The starting design was a 121-residue nanobody that sat with all three CDR loops against a helical surface of its target, a lysozyme inhibitor LprI family protein from Plesiomonas shigelloides.

Target sequence: MLYCNTLVLRTVARRSVFTRARAWLTASLLLAGMAVMPVAHGAPAAASTPEQDCGNAANTLEINACLQKQQEQTEAQLNQVYREVLAQISAESAQPDSPAQMKQQFIAAQRAWISFREKDCQAVYTFWSQGTIRNAMYLGCMRSRAEQRIKELQEYTQP

Starting nanobody: EVQLVESGGRLVRTGGSLRLSCAASGDTIFIYRMGWFRQAPGKEREVVAEILVAIGLTWHADFVKGRFTISRDNAKNTVYLQMNSLKPEDTAVYYCAARLLGSEDMEYAHWGQGTQVTVSS

Here is the predicted structure of the unmutated complex.
Amino acid sequence: MLYCNTLVLRTVARRSVFTRARAWLTASLLLAGMAVMPVAHGAPAAASTPEQDCGNAANTLEINACLQKQQEQTEAQLNQVYREVLAQISAESAQPDSPAQMKQQFIAAQRAWISFREKDCQAVYTFWSQGTIRNAMYLGCMRSRAEQRIKELQEYTQP
Amino acid sequence: EVQLVESGGRLVRTGGSLRLSCAASGDTIFIYRMGWFRQAPGKEREVVAEILVAIGLTWHADFVKGRFTISRDNAKNTVYLQMNSLKPEDTAVYYCAARLLGSEDMEYAHWGQGTQVTVSS
């Protein structure tokens, strides 16, 4: 699901500039190899391992508090990226030739994504209903989804 | 967007108990975290307790630990503060606040109007 959605989104965005795609196709093949490797950075939250950043935690309560803080830091990054993209889209929507619904559709998509993530991560929490690991699984789900969403939003700002 | 309404503040005797309620309405699915704050006369507003509303993870300030408990009723979109063993020092206006997912600020941006708690000697 996540991988397919990311590829579809990139493909749709690049189809709108088909005339320029011939030159970009050559560069895109080289960059696509490189971009796939950095994009995988978001999917495995292991690159920002919670246990390493939370190594001071003495018990489950402290581990959960630490993971909460890590998730909040990533959430702040997501919100910053969203605001930057929204500002760029807002400036583009002010131009006379711009589609009237572009900004509204972007805002609606982000709100739908937030609702999806909450439901998805609650399902993860319920799946792990026995034991203390369920809090870590929920917080990891929320953070991993945010990291992936940051990368998707940043595609709007690529030249 | 989101509205918060506190209730339950009143006069109680030292050693008594009281439960505050904060009912949320509007776009409540976007509520990430809620908290209880208090402000005594002449003092700065301070955090009392917080809860991650989706899963019920809680944090309590040290000065209320063991006496106050934050909790949530998911079906009612309501957060509670159970206050036991009240002291005159607990006299303050108590505020409910919410931090939303997708907001421009990661700070508490939505506040209730507050409810007065008075603890008599």

Residues are numbered sequentially along each chain, not by an antibody scheme. In CDR1, Asp27 and Phe30 met target Arg111, while Tyr32 and Arg33 met target Glu72. CDR2 laid nonpolar side chains against target Asn64, Gln68, Tyr125, Asn135 and Tyr138, and CDR3 reached target Glu75, Ala76, Asn79, Arg83 and Ile114. All structures and effects were computed by structure prediction, not measured. Each mutant was compared with the parent sequence, meaning the best design up to that point.

Predicted affinity after Phe30→Arg stood far below that of the parent sequence. The CDR1 phenylalanine had packed against target Arg111 and Ile114, and the mutant could not be placed reliably. Arginine probably gave up nonpolar packing while bringing like charges together.

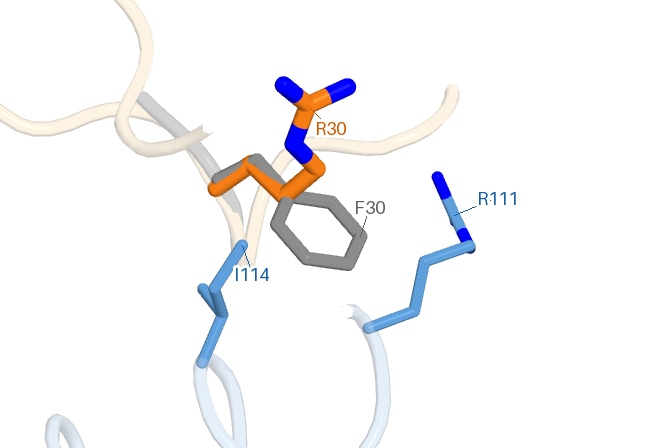
Phe30→Arg, with the old side chain in gray, the new one in orange, and target Arg111 and Ile114 in blue. Throughout, dashed lines are the polar contacts of just the one model drawn; the text goes by what most predictions agree on, which may be fewer bonds.

Our calculations indicated that Phe30→Glu + Tyr32→Lys + Leu101→Val strongly disfavored complex formation. Binder Phe30 and Leu101 had both rested on target Ile114, and Tyr32 had hydrogen-bonded to target Gln71. No dependable pose emerged. Trading two rings for charged groups and shortening the leucine plausibly removed packing, although the effects could not be separated.

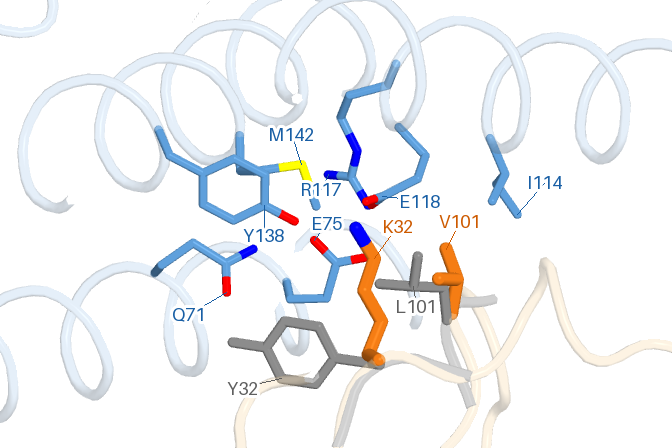
Tyr32→Lys and Leu101→Val, overlaid on the earlier pose, with target residues including Gln71, Glu75 and Ile114.

Following Phe30→Tyr + Ala54→Leu + Met106→His, modelled binding was greatly reduced. The original residues had contacted target Arg111 and Ile114 from CDR1, Tyr138 from CDR2, and Glu75 and Ala76 from CDR3. With every loop altered and the new arrangement uncertain, no single substitution could be blamed.

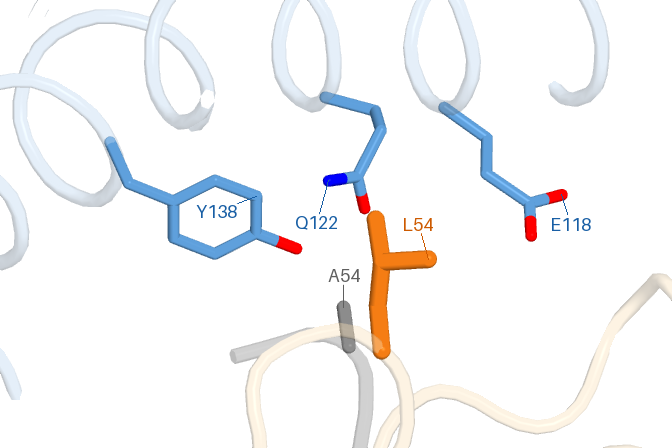
Ala54→Leu beside target Glu118, Gln122 and Tyr138.

The combination Ala54→Ile + Ser103→Trp + Asp105→Tyr was predicted to weaken the interaction severely. Ala54 had lain against target Tyr138, the Ser103 backbone had hydrogen-bonded to target Asn79, and Asp105 had only grazed target Arg83. All three replacements added bulk, so crowding was a possible cause, but there was no trustworthy pose to confirm it.

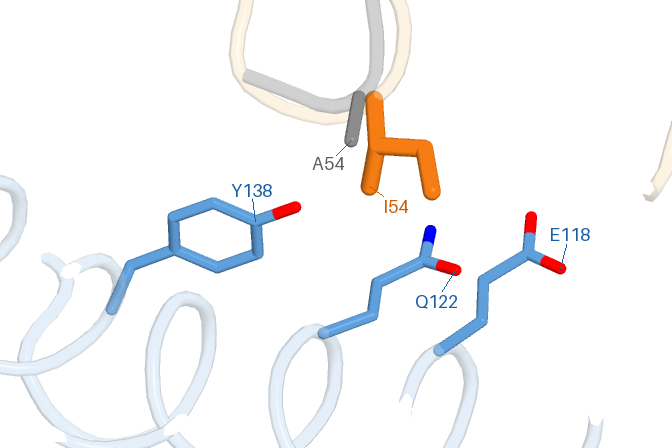
Ala54→Ile beside target Glu118, Gln122 and Tyr138.

Where Asp27→Trp was made, computed affinity fell steeply. The CDR1 aspartate had formed a salt bridge with target Arg111, which a neutral indole cannot reproduce. The mutant's position was unresolved, and either the lost charge pair or the added bulk may have been responsible.

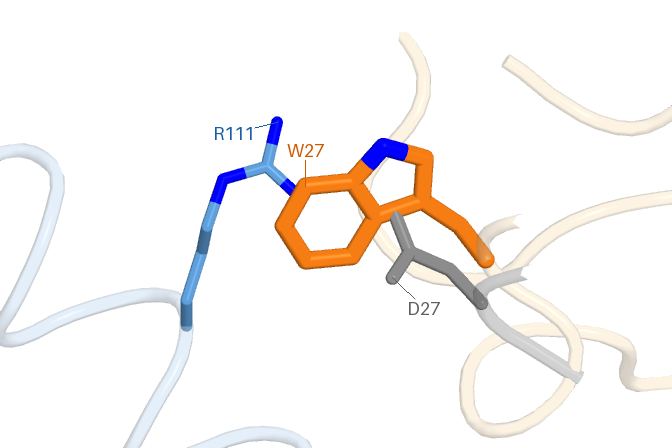
Asp27→Trp with target Arg111.

Expected affinity after Ile29→Phe lay far below that of the parent sequence. This CDR1 isoleucine had only brushed target Ser115, Glu118 and Lys119, and the mutant had no well-defined placement. Such light contacts did not explain the loss, though a larger ring might have disturbed the loop's shape.

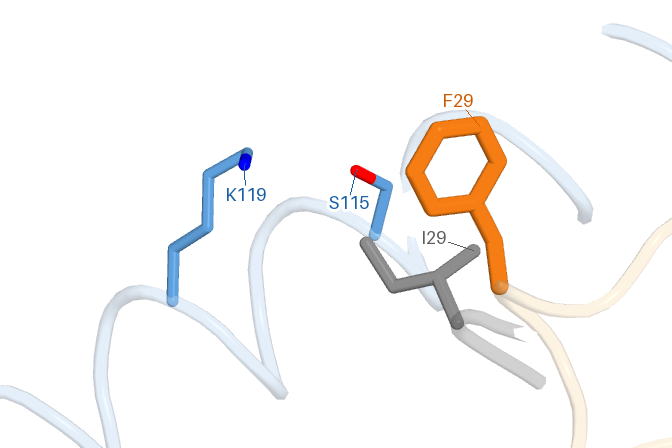
Ile29→Phe near target Ser115 and Lys119.

The calculations indicated that Arg33→Glu + Ile55→Met + Gly102→Val heavily disfavored association. Arg33 had paired with target Glu72, Ile55 had packed against target Tyr125, Asn135 and Tyr138, and Gly102 had made only marginal contact. New contacts could not be assigned. Charge reversal opposite Glu72 was a likely liability, but it was not tested alone.

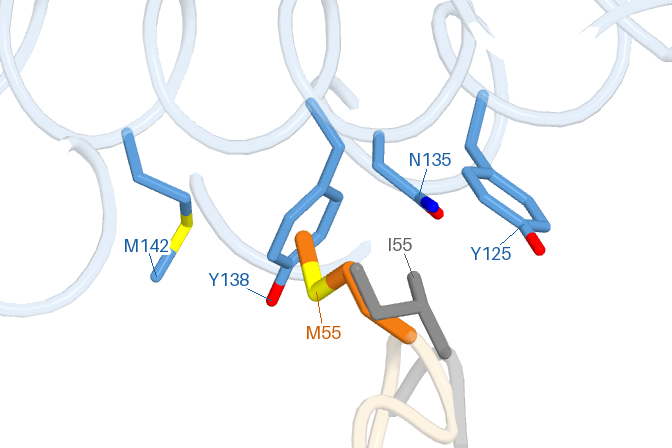
Ile55→Met, overlaid on the earlier pose, with target Tyr125, Asn135, Tyr138 and Met142.

Following Ile55→Leu, predicted binding was sharply reduced. The CDR2 isoleucine had nestled among target Tyr125, Asn135 and Tyr138, whereas the leucine mutant found no convincing pose. Because the two residues are isomers, this patch appeared to depend on side-chain shape, perhaps branching next to the backbone, as well as hydrophobicity.

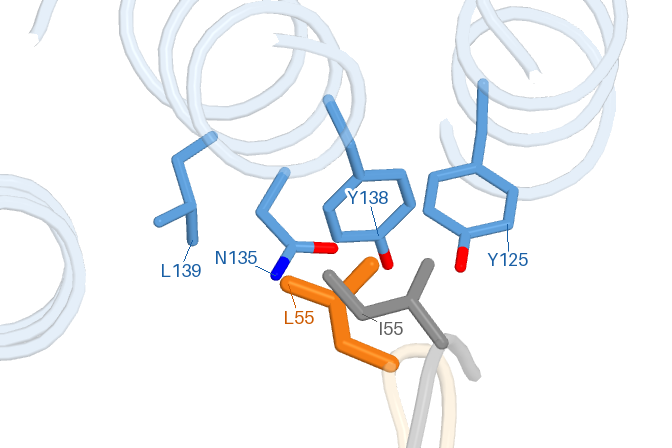
Ile55→Leu among target Tyr125, Asn135, Tyr138 and Leu139.

The substitution Gly102→Leu left the modelled interaction about as strong as before. The CDR3 glycine had scarcely reached target Asn79 and Ile114, while leucine packed against Ile114. The added nonpolar contact brought no clear net benefit, and the parent sequence was retained.

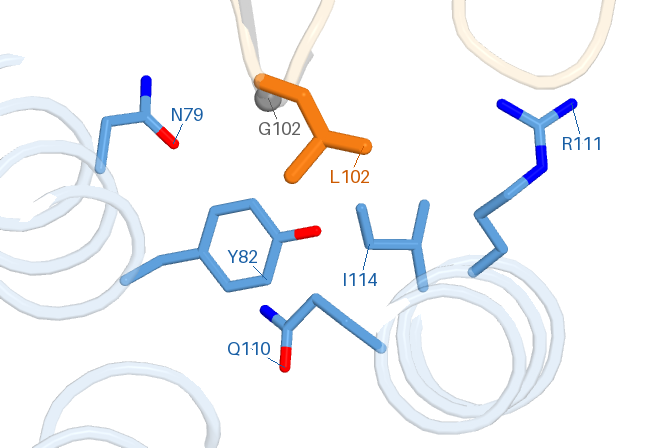
Gly102→Leu, with the old binder overlaid on the new pose, near target residues including Asn79, Tyr82 and Ile114.

Where Phe30→Leu was introduced, predicted affinity declined. The ring that had covered target Arg111 and Ile114 was gone, and the mutant's placement was uncertain. The loss was milder than with arginine, suggesting that nonpolar character helped here but that a flat aromatic face fitted better.

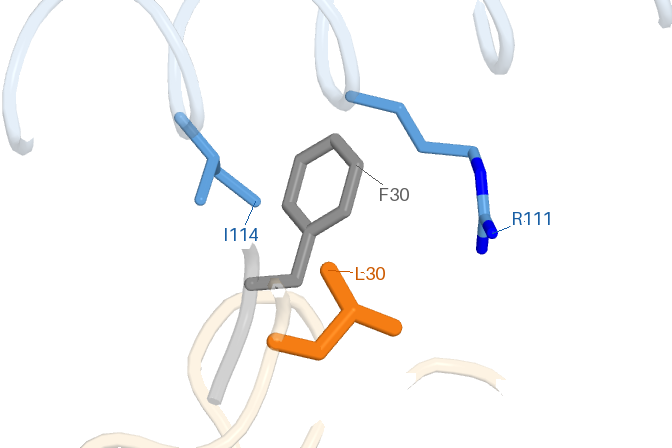
Phe30→Leu with target Arg111 and Ile114.

Computed affinity after Tyr32→Phe + Ala54→Arg + Leu57→Ile stood far below that of the parent sequence. The substitutions removed a hydroxyl near target Gln71, put a long cation where alanine had met target Tyr138, and reshaped the residue that had rested on target Asn64 and Asn135. No reliable pose resulted. Every mutant enlarging Ala54 had fared poorly, though always with other changes present.

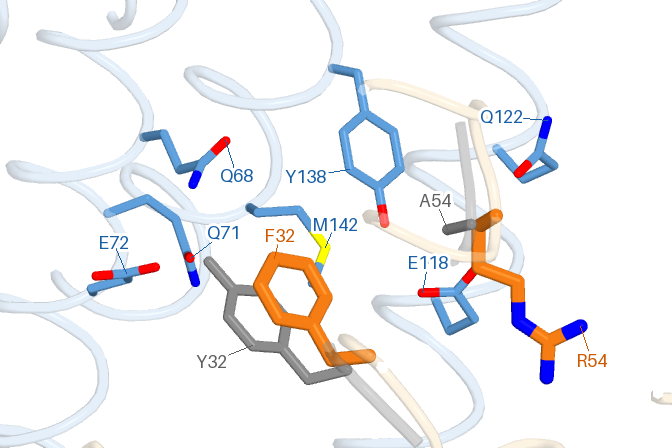
Tyr32→Phe and Ala54→Arg with target residues including Gln71, Glu72 and Tyr138.

Our calculations indicated that Leu101→Ile strongly disfavored the complex. This CDR3 leucine had packed against target Ile114, and its replacement's contacts could not be determined. Moving the branch toward the backbone may have spoiled the side chain's reach or the loop's conformation.

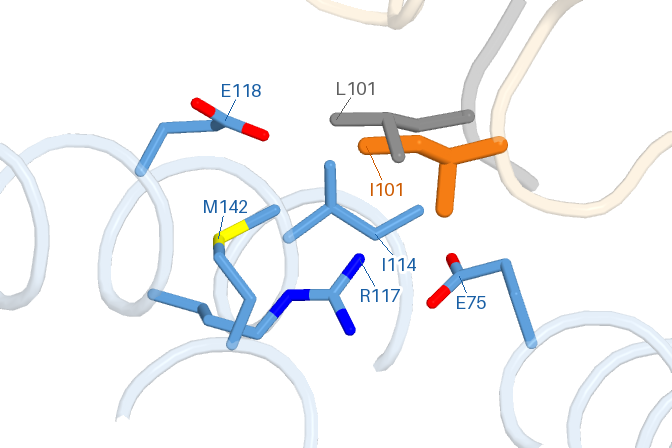
Leu101→Ile with target residues including Glu75, Ile114 and Met142.

Following Tyr32→Phe alone, expected binding was reduced. Tyrosine had packed against target Gln71 and Glu72 and hydrogen-bonded to Gln71. The mutant could not be positioned with confidence, but since only the hydroxyl was removed, that group probably helped the ring suit its polar surroundings.

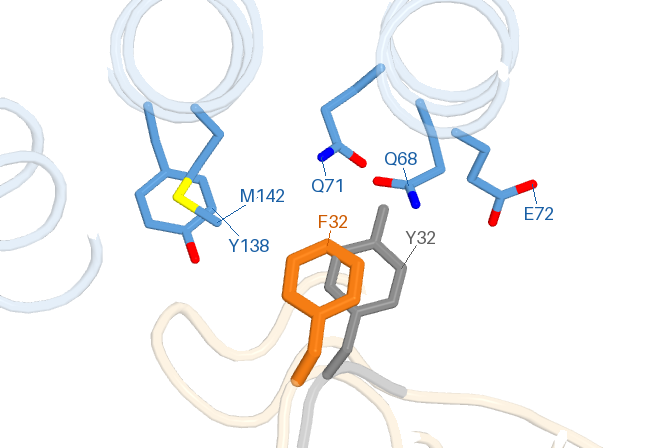
Tyr32→Phe with target residues including Gln68, Gln71 and Glu72.

The combination Asp27→Asn + Tyr32→Arg + Leu52→Phe greatly weakened the predicted interaction. It neutralized the partner of target Arg111, removed the ring beside target Gln71 and Glu72, and enlarged the CDR2 residue lying on target Gln68. Any of these could have contributed, and the modelled complex was too uncertain to interpret.

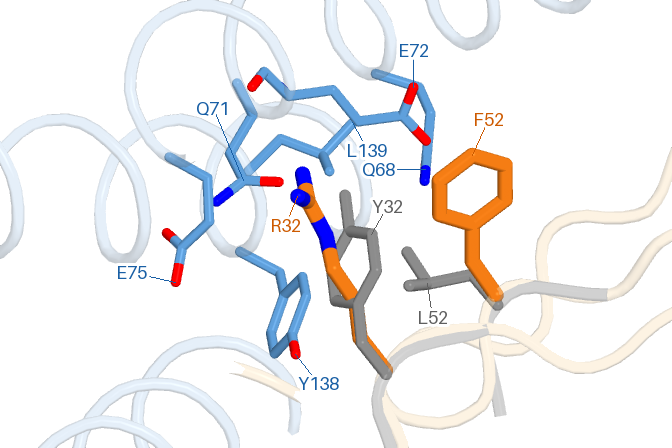
Tyr32→Arg and Leu52→Phe, overlaid on the earlier pose, with target residues including Gln68, Gln71 and Glu72.

Where Arg33→Lys was made, predicted affinity climbed steeply. Lysine kept the CDR1 salt bridge with target Glu72 and added a hydrogen bond to target Gln68. Its compact ammonium group may have fitted between these residues, one helical turn apart, better than the broad guanidinium of arginine. This mutant became the parent sequence.

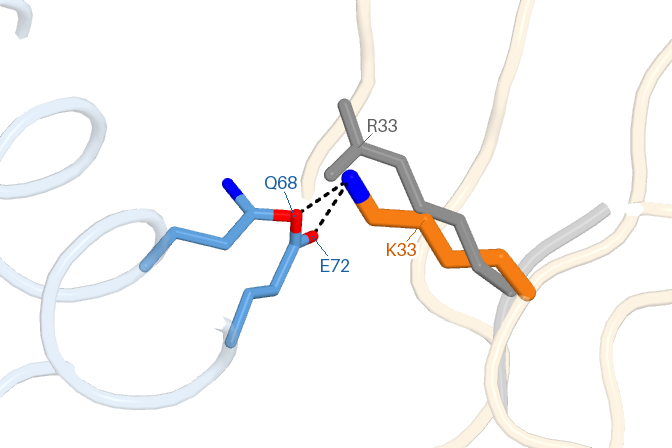
Arg33→Lys with target Gln68 and Glu72.

Computed affinity after Leu101→Phe + Gly102→Leu + Glu104→Pro stood above that of the new parent sequence. In that parent, Leu101 had packed against target Ile114 and Met142; phenylalanine kept both and also reached target Glu75. Position 102 exchanged a backbone hydrogen bond to target Asn79 for packing against target Tyr82 and Ile114. Pro104 settled onto target Arg83, which glutamate had only skimmed. Broader nonpolar coverage and a stiffer CDR3 plausibly explained the gain, but the credit belonged to the group, since Gly102→Leu alone had been neutral in the starting design. All three were kept.

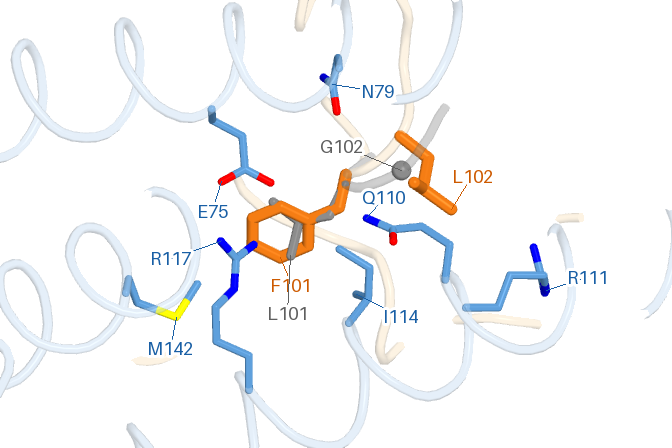
Leu101→Phe and Gly102→Leu with target residues including Glu75, Asn79, Ile114 and Met142.

The best design overall carried Arg33→Lys + Leu101→Phe + Gly102→Leu + Glu104→Pro. It was predicted to bind far better than the starting nanobody, with moderate confidence in the modelled interface.

Final nanobody: EVQLVESGGRLVRTGGSLRLSCAASGDTIFIYKMGWFRQAPGKEREVVAEILVAIGLTWHADFVKGRFTISRDNAKNTVYLQMNSLKPEDTAVYYCAARLFLSPDMEYAHWGQGTQVTVSS

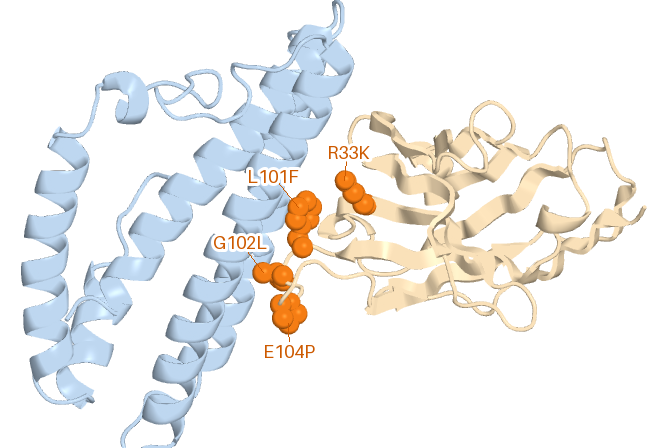
The final complex, with the target in pale blue, the binder in pale orange, and side chains differing from the start as orange spheres.

The predictions favored a binder that combined charge pairing with closely fitted nonpolar packing. Target Glu72 was best served by lysine at binder position 33, which also reached target Gln68; in the final model, binder Tyr32 and Arg99 engaged the same glutamate. Target Arg111 suited an acidic residue at position 27 and phenylalanine at 30. Around target Ile114, the preferred arrangement was binder Phe30, Phe101 and Leu102, with Pro104 resting on target Arg83. The patch formed by target Tyr125, Asn135 and Tyr138 favored isoleucine at position 55 and, less certainly, a small residue at 54.

The predictions argued against charge at binder position 30, bulky rings at 27 or 29, and loss of the Tyr32 hydroxyl. They also disfavored leucine at 55 and isoleucine at 101, so similar side chains were not interchangeable on this surface: conservative substitutions produced both large predicted losses and the largest predicted gain.